Tuning a nanobody against a DUF3768 domain

The starting design is a 114-residue nanobody, modelled with its CDR loops and part of its framework against a DUF3768 domain-containing protein from Alphaproteobacteria. Every structure and every change in binding described here comes from computation, not measurement.

Target: MDEDSVTKIRQLNDHARCNFADCQIVLTRAVQKLENLDCLFTQIQQFDVFTQANDPYGEHDFGSLRFAGETIFWKIDYYDLDRRNHSPDPSDPNVTARVLTIMLGEEY

Starting design: QVQLQESGGGLVQAGGSLRLSCAASGSISSIYTMGWYRQAPGKQREFVAISISSFTNYAGSVKGRFTISRDNAKNTVYLQMNSLEPEDTAVYYCNVKQLLSNYWGQGTQVTVSA

Co-folded model of the target and the binder:
């Protein structure tokens, strides 16, 4: 994947995470039971700890954080518009359905 | 099987206000995202505001002027639009997203005259 496509994917992923917009948001049942979900959502919006180790391709599609004594993972997956297969081009929002999943680290 | 009914659009002079409503009916899960998007002629649909649980967020262009609110007893979301500008002219769409389902309303026209 070339650098222009990665940059577009990162921008689309940052938009989705920072605004909780233009994506489907999935909370696992365990996450739904946590208190203070507003604070968790704010921490996910503000997440900026991307390193070569945790984000080797620079897409900003995954992160881990601590919340209420739990390890939380968030992840963006790219599907086609029918949500049956991988997106044919994750850099093109017209053919991509983004799904942001928020889960406990133990559920990954 | 969620049906969405939008209302409240219309014509208003710049600086005016409108309040949009979107009533959701049908099979609604306990966790869902309700939001507003808009589309001006010849442009792509763009994000305006979102509500999930007690959390809300806004596009930068409307922050401070628009307020999303929710009446959970009626499964209805509102968009209070203040200090309207001609650039806010668009068809406004209500959107409900659940686990694997994505529903859109029919749209309501908002026109802001100079």
């Amino acid at each position: 994947m070339d650098e222009d496509s990665v940059t577009k994917i990162r921008q689309l992923n940052d938009h989705a995470r920072c605004n909780f917009a233009d994506c489907q948001i999935v909370l696992t049942r365990a996450v739904q039971k946590l208190e203070n979900l507003d604070c968790l959502f704010t921490q996910i919006q503000q997440f900026d700890v991307f390193t070569q180790a945790n984000d080797p391709y620079g897409e900003h599609d995954f992160g881990s954080l601590r919340f209420a004594g739990e390890t939380i993972f968030w992840k963006i997956d790219y599907y086609d518009l029918d949500r049956r297969n991988h997106s044919p081009d994750p850099s093109d929002p017209n053919v991509t359905a983004r799904v942001l999943t928020i889960m406990l680290g133990e559920e990954y | 099987q969620v049906q969405l009914q939008e209302s409240g659009g219309g014509l208003v002079q710049a600086g005016g206000s409108l309040r949009l409503s979107c009533a959701a009916s049908g099979s609604i899960s306990s966790i869902y995202t309700m939001g507003w998007y808009r589309q001006a002629p010849g442009k792509q649909r763009e994000f305006v505001a979102i509500s999930i649980s007690s959390f809300t967020n806004y596009a930068g262009s409307v922050k401070g002027r628009f307020t999303i609110s929710r009446d959970n007893a009626k499964n209805t979301v509102y968009l209070q639009m203040n200090s309207l500008e001609p650039e806010d002219t668009a068809v406004y769409y209500c959107n409900v997203k659940q686990l694997l389902s994505n529903y859109w309303g029919q749209g309501t026209q908002v026109t802001v005259s100079a």

Numbering is sequential along each chain rather than following an antibody scheme. The nanobody's CDR2 covers the target's Phe20 and Phe41, while its CDR3 backbone hydrogen-bonds to the target's strand residue Gln24. From the framework, Phe47 rests on the target's Asn19 and Ala21, and Tyr37 bonds to the backbone of target Asp22. Each design makes one replacement in the nanobody and is compared with the current lead, initially the starting design.

1. What does Ser101Val do in CDR3? Prediction: the effect is strongly negative. Ser101 makes a backbone hydrogen bond with the target's Gln24, and with valine the nanobody has no reliable pose. Valine could make the same bond, so its branched side chain may be distorting the loop.

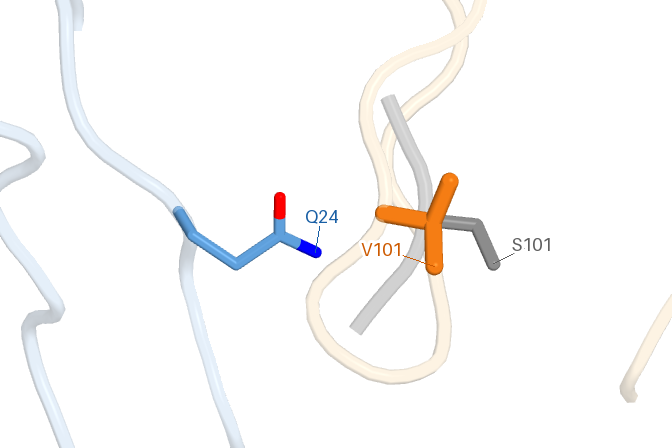
Ser101Val near target Gln24, with the old side chain gray, the new one orange and target residues blue. Dashes in these pictures mark polar contacts in a single prediction; only those that persist from model to model count as bonds in the text.

2. How does Asn57Tyr fare in CDR2? Prediction: it underperforms badly in silico. Asn57 hydrogen-bonds to both the backbone and the side chain of target Asn19. The tyrosine design finds no convincing placement, probably because a long aromatic ring cannot reproduce the bonds of a compact amide.

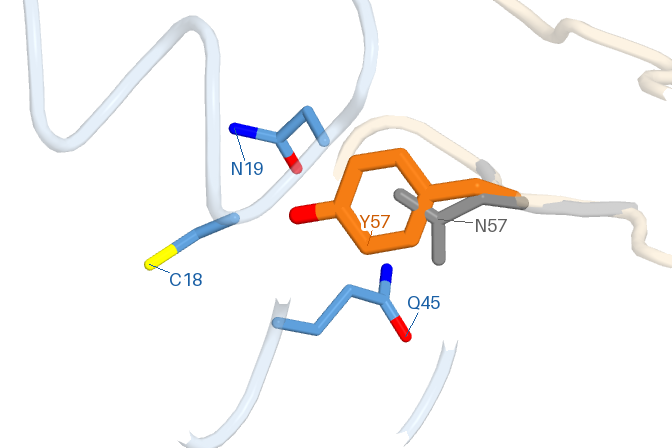
Asn57Tyr laid onto the earlier pose, with target Cys18, Asn19 and Gln45.

3. What about Phe55Trp, also in CDR2? Prediction: the effect is large and negative. Phe55 nestles against the target's Phe20, Phe41 and Gln45. Tryptophan keeps the aromatic character but leaves the pose uncertain, suggesting too little room for a second ring.

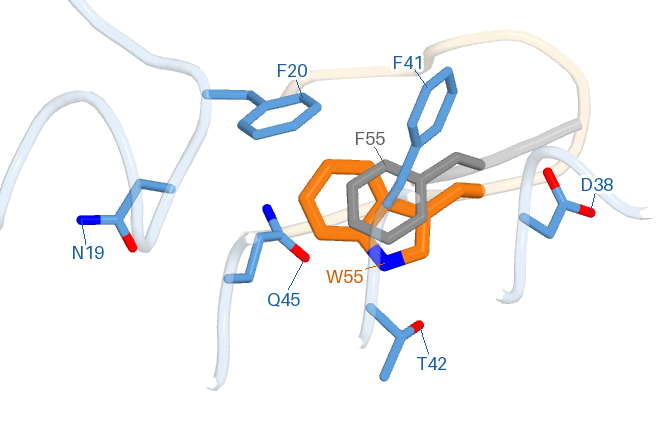
Phe55Trp with target Phe20, Asp38, Phe41 and Gln45.

4. Does Asn102Ala matter in CDR3? Prediction: the design heavily underperforms in silico. Asn102 has no consistent contact with the target, yet alanine leaves the complex without a dependable arrangement. The contacts do not explain this.

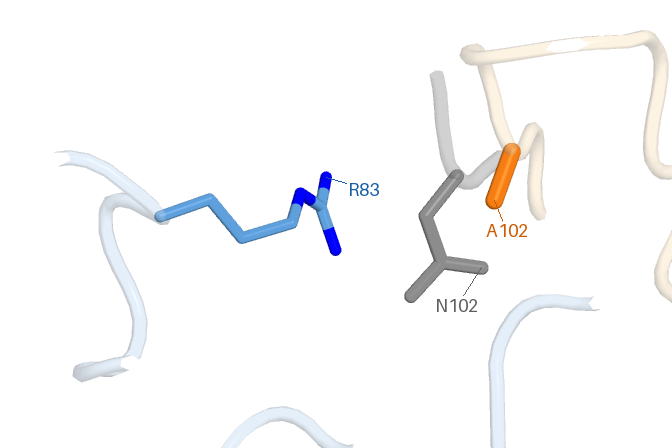
Asn102Ala with target Arg83.

5. What happens with Leu99Ile in CDR3? Prediction: the effect is negative. Leu99 lies against target Val26 and makes a backbone hydrogen bond with target Gln24. Isoleucine, which gives no trustworthy pose, is the same size but branches closer to the backbone, where it may crowd that bond.

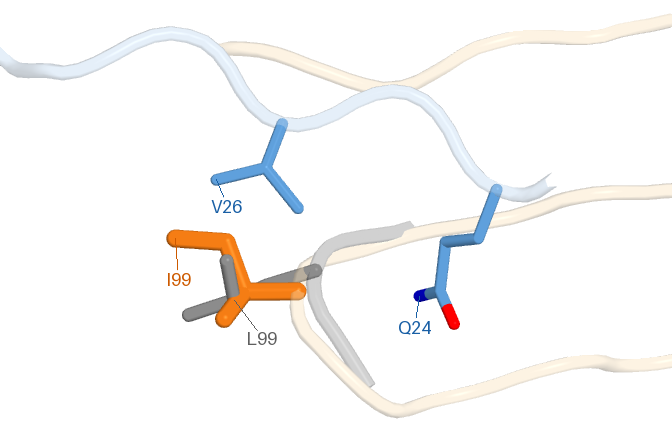
Leu99Ile with target Gln24 and Val26.

6. How does CDR2 take Ile50Glu? Prediction: this design falls far behind in silico. Ile50 leans on the target's Phe20, and the glutamate version does not settle into a clear position. Burying a charge beside a hydrophobic ring is probably costly.

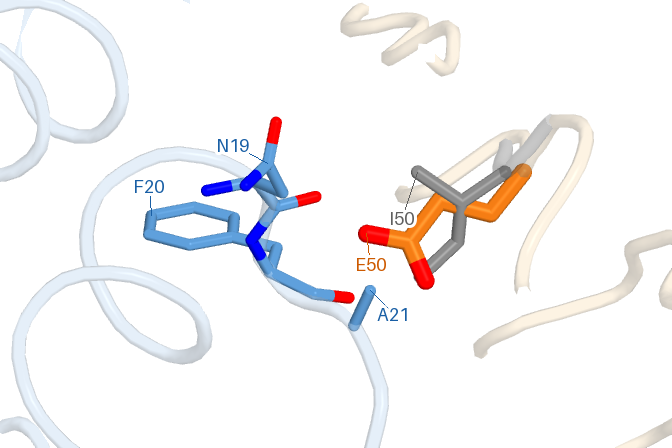
Ile50Glu laid onto the earlier pose, with target Asn19, Phe20 and Ala21.

7. What follows from Ser30Gln in CDR1? Prediction: a sharply negative effect. Ser30 makes no lasting contact with the target, so no lost interaction accounts for the uncertain pose with glutamine. The starting design remains the current lead.

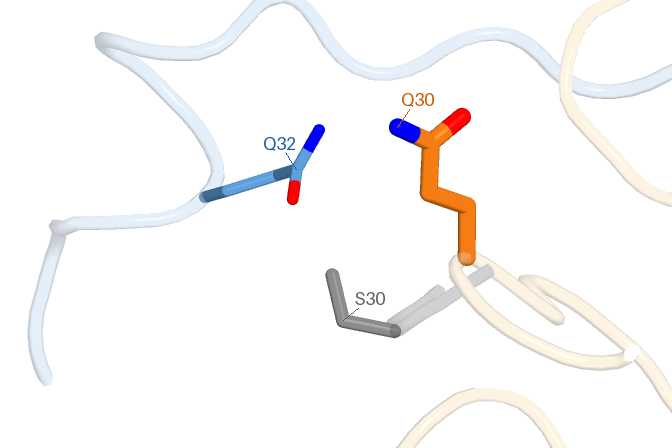
Ser30Gln with target Gln32.

8. What does Leu99Gly do in CDR3? Prediction: it outperforms the current lead in silico and takes its place. Glycine gives up the contact with target Val26 but keeps the backbone bond to target Gln24, while the nanobody's Gln98 loses its own bond to that residue. Together with the isoleucine result, this suggests that backbone freedom matters more here than hydrophobic bulk.

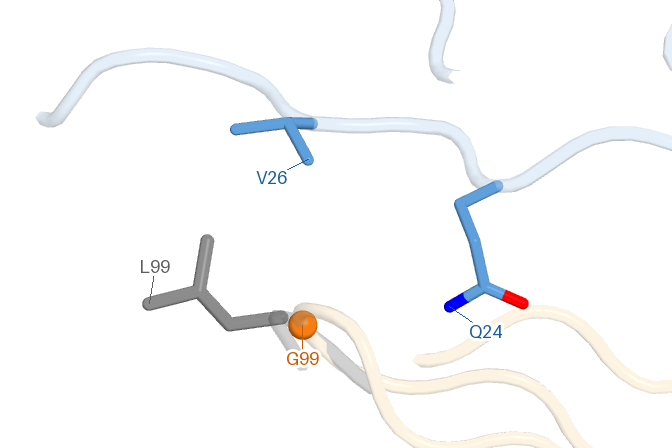
Leu99Gly with target Gln24 and Val26.

9. With Gly99 carried forward, how does Ile52Trp fare in CDR2? Prediction: the effect is strongly negative. Ile52 fits against the target's Phe20 and Phe41, whereas tryptophan yields no credible placement. This hydrophobic patch seems unable to accommodate so large a side chain.

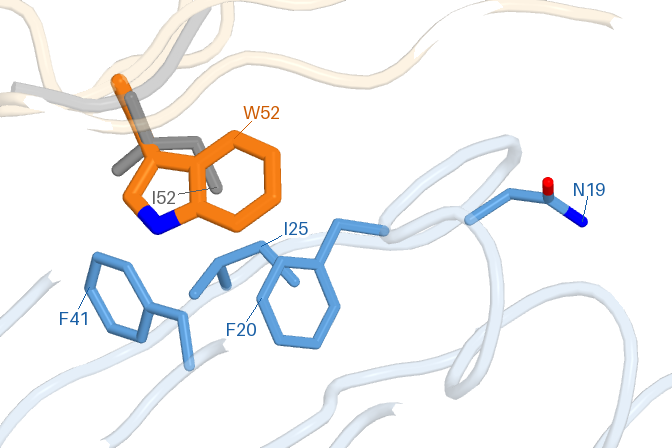
Ile52Trp laid onto the earlier pose, with target Phe20, Ile25 and Phe41.

10. What about Ile31Arg in CDR1? Prediction: it underperforms by a wide margin in silico. Ile31 only brushes the target's Leu27 and Gln32, and arginine leaves the pose unresolved. A long, charged side chain may be a poor neighbor for that leucine, though such light contacts are thin evidence.

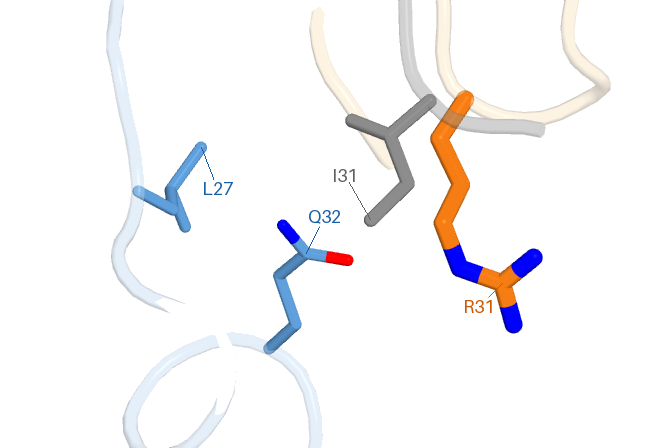
Ile31Arg laid onto the earlier pose, with target Leu27 and Gln32.

11. What does Asn102Asp change in CDR3? Prediction: the effect is strongly positive, making this the current lead. Asn102 only grazes target Gln24, but aspartate forms a salt bridge with target Arg83. The nanobody's Ile31 also settles against target Leu27. Since the two side chains are nearly the same shape, the added negative charge is the likely cause.

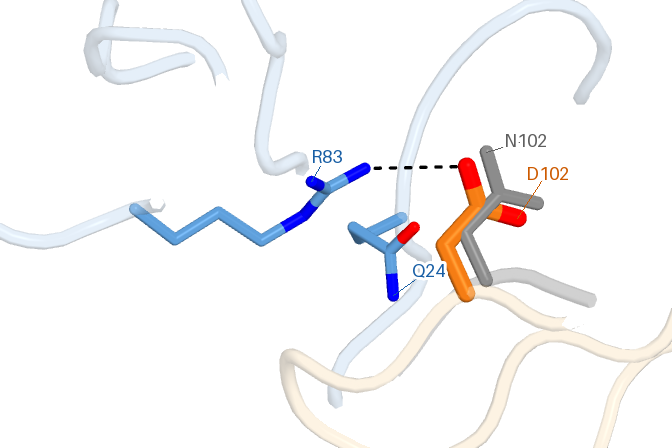
Asn102Asp with target Gln24 and Arg83.

12. How does Asp102Val compare? Prediction: it substantially underperforms in silico. Valine cannot form the salt bridge to target Arg83, and no well-defined pose emerges. As with alanine, a nonpolar side chain appears unsuited to this spot, so Asp102 stays.

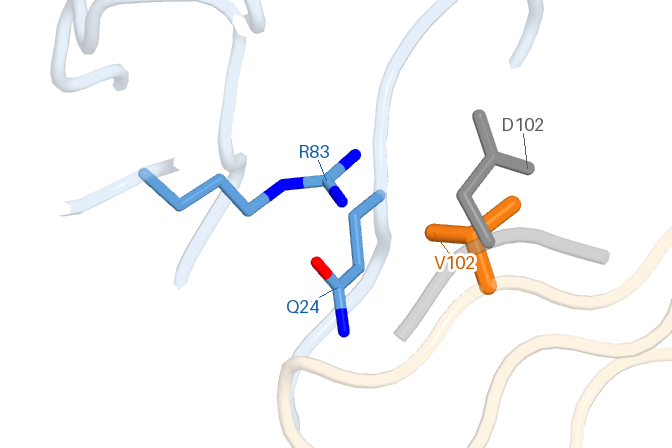
Asp102Val with target Gln24 and Arg83.

13. What happens with Phe55Leu in CDR2? Prediction: the effect is positive, and this becomes the current lead. By now, Phe55 rests on target Phe41 and makes a backbone hydrogen bond with target Asp38. Leucine sits against both, without that bond. Nearby, the nanobody's Ser53 gains a hydrogen bond to Asp38, its Asn57 gains one to the backbone of target Cys18, and its Ile52 picks up target Phe20. Binder residues Ile31, Ile50 and Ile52 lose contact with target Gln32, Phe20 and Ile25, respectively. A smaller side chain plausibly lets CDR2 seat better, which also fits the tryptophan result.

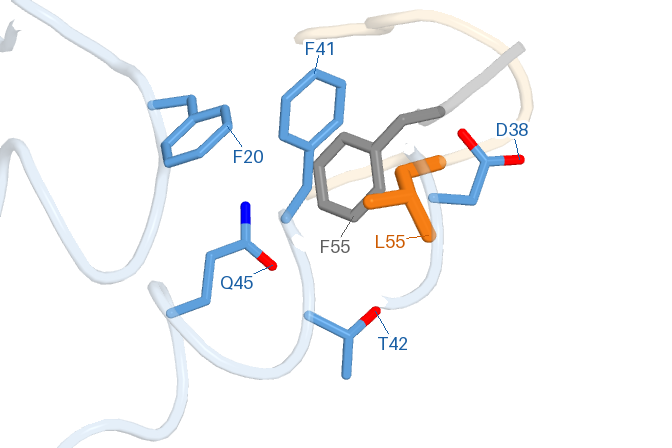
Phe55Leu with target Phe20, Asp38, Phe41 and Gln45.

14. With Leu55 in place, what does Asp102Ser do? Prediction: the design underperforms in silico. In the current lead, Asp102 no longer shows the salt bridge, and both it and serine merely skim target Gln24. The contacts do not explain the difference, although longer-range attraction to target Arg83 might.

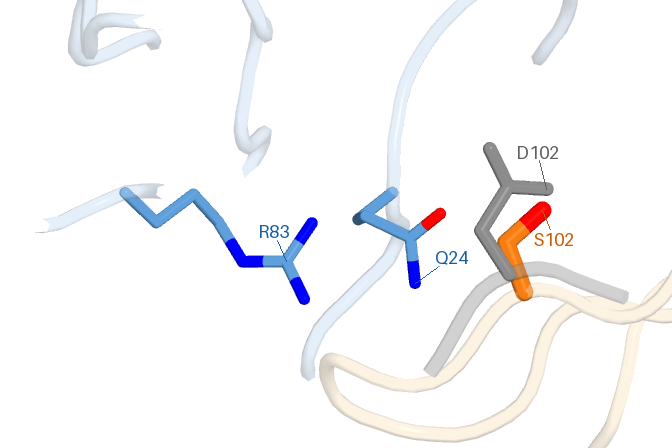
Asp102Ser with target Gln24 and Arg83.

15. And Asp102Trp? Prediction: a large negative effect. Aspartate's light touch on target Gln24 gives way to a complex with no reliable pose. Tryptophan removes the charge and adds bulk, consistent with a position that prefers small polar residues, especially an acidic one.

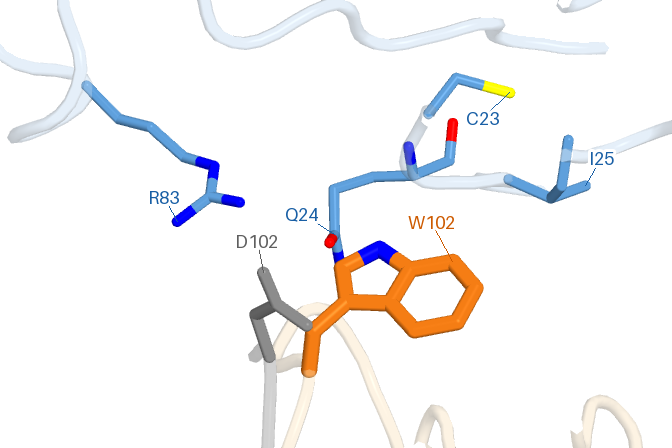
Asp102Trp laid onto the earlier pose, with target Cys23, Gln24, Ile25 and Arg83.

16. How does Ile31Val fare in CDR1? Prediction: the effect is essentially neutral, and Ile31 stays. Both side chains rest on target Leu27. Unlike arginine, valine remains compact and hydrophobic, which is apparently enough for this contact.

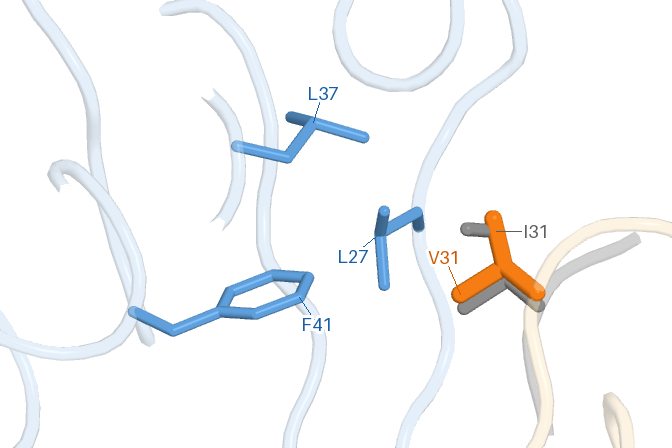
Ile31Val with target Leu27, Leu37 and Phe41.

17. What does Ile50Tyr do in CDR2? Prediction: it underperforms severely in silico. Ile50 now lies against target Ala21, and tyrosine produces no convincing pose. Taken with the glutamate result, this points to a space that tolerates neither a charge nor a large ring.

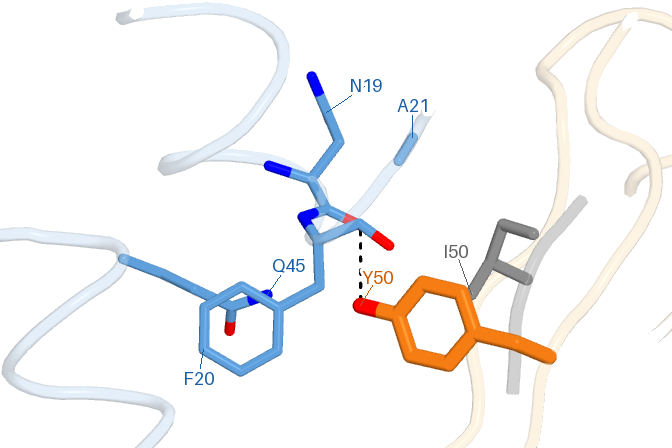
Ile50Tyr laid onto the earlier pose, with target Asn19, Phe20 and Ala21.

The best design overall is design 13, which combines Leu99Gly, Asn102Asp and Phe55Leu. It far outperforms the starting design in silico, and its interface is modelled with confidence.

Final design: QVQLQESGGGLVQAGGSLRLSCAASGSISSIYTMGWYRQAPGKQREFVAISISSLTNYAGSVKGRFTISRDNAKNTVYLQMNSLEPEDTAVYYCNVKQGLSDYWGQGTQVTVSA

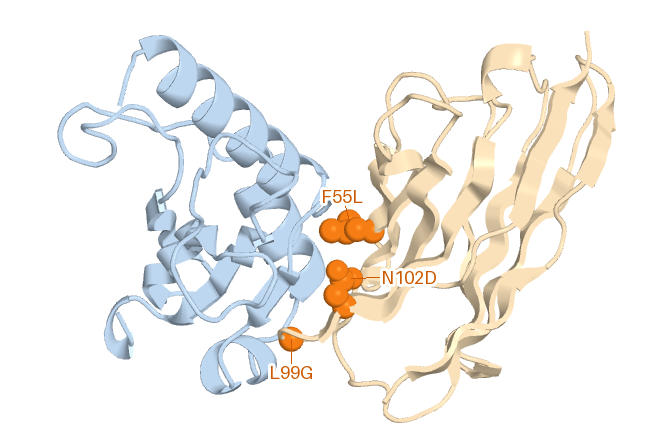
The whole final complex, with the target pale blue, the nanobody pale orange and the side chains that differ from the start as orange spheres.

So what does this target want? Around its Phe20, Ala21 and Phe41, the predictions favor medium-sized aliphatic side chains: the binder's Ile50, Ile52 and Leu55. Polar partners border this patch, with binder Ser53 and Ser54 bonding to target Asp38, and binder Asn57 to target Gln45 and the Cys18 backbone. Framework residues Tyr37 and Phe47, never varied, keep their hold on the target.

Along the target's Gln24 strand, the predictions favor a CDR3 with small residues, Gly99 and Ser101, making backbone hydrogen bonds. Between them, binder Leu100 lies against the target's Val26, Arg83 and Val99. Aspartate is preferred at binder position 102, although its salt bridge to Arg83 is not seen in the final model. At binder position 31, isoleucine or valine suits the target's Leu27.

The predictions argue against larger aromatic rings in CDR2, glutamate at binder position 50, arginine at 31, branching next to the backbone at 99 and 101, and nonpolar residues at 102. They also advise keeping the binder's Ser30 over glutamine, a reminder that a residue can matter without any steady contact.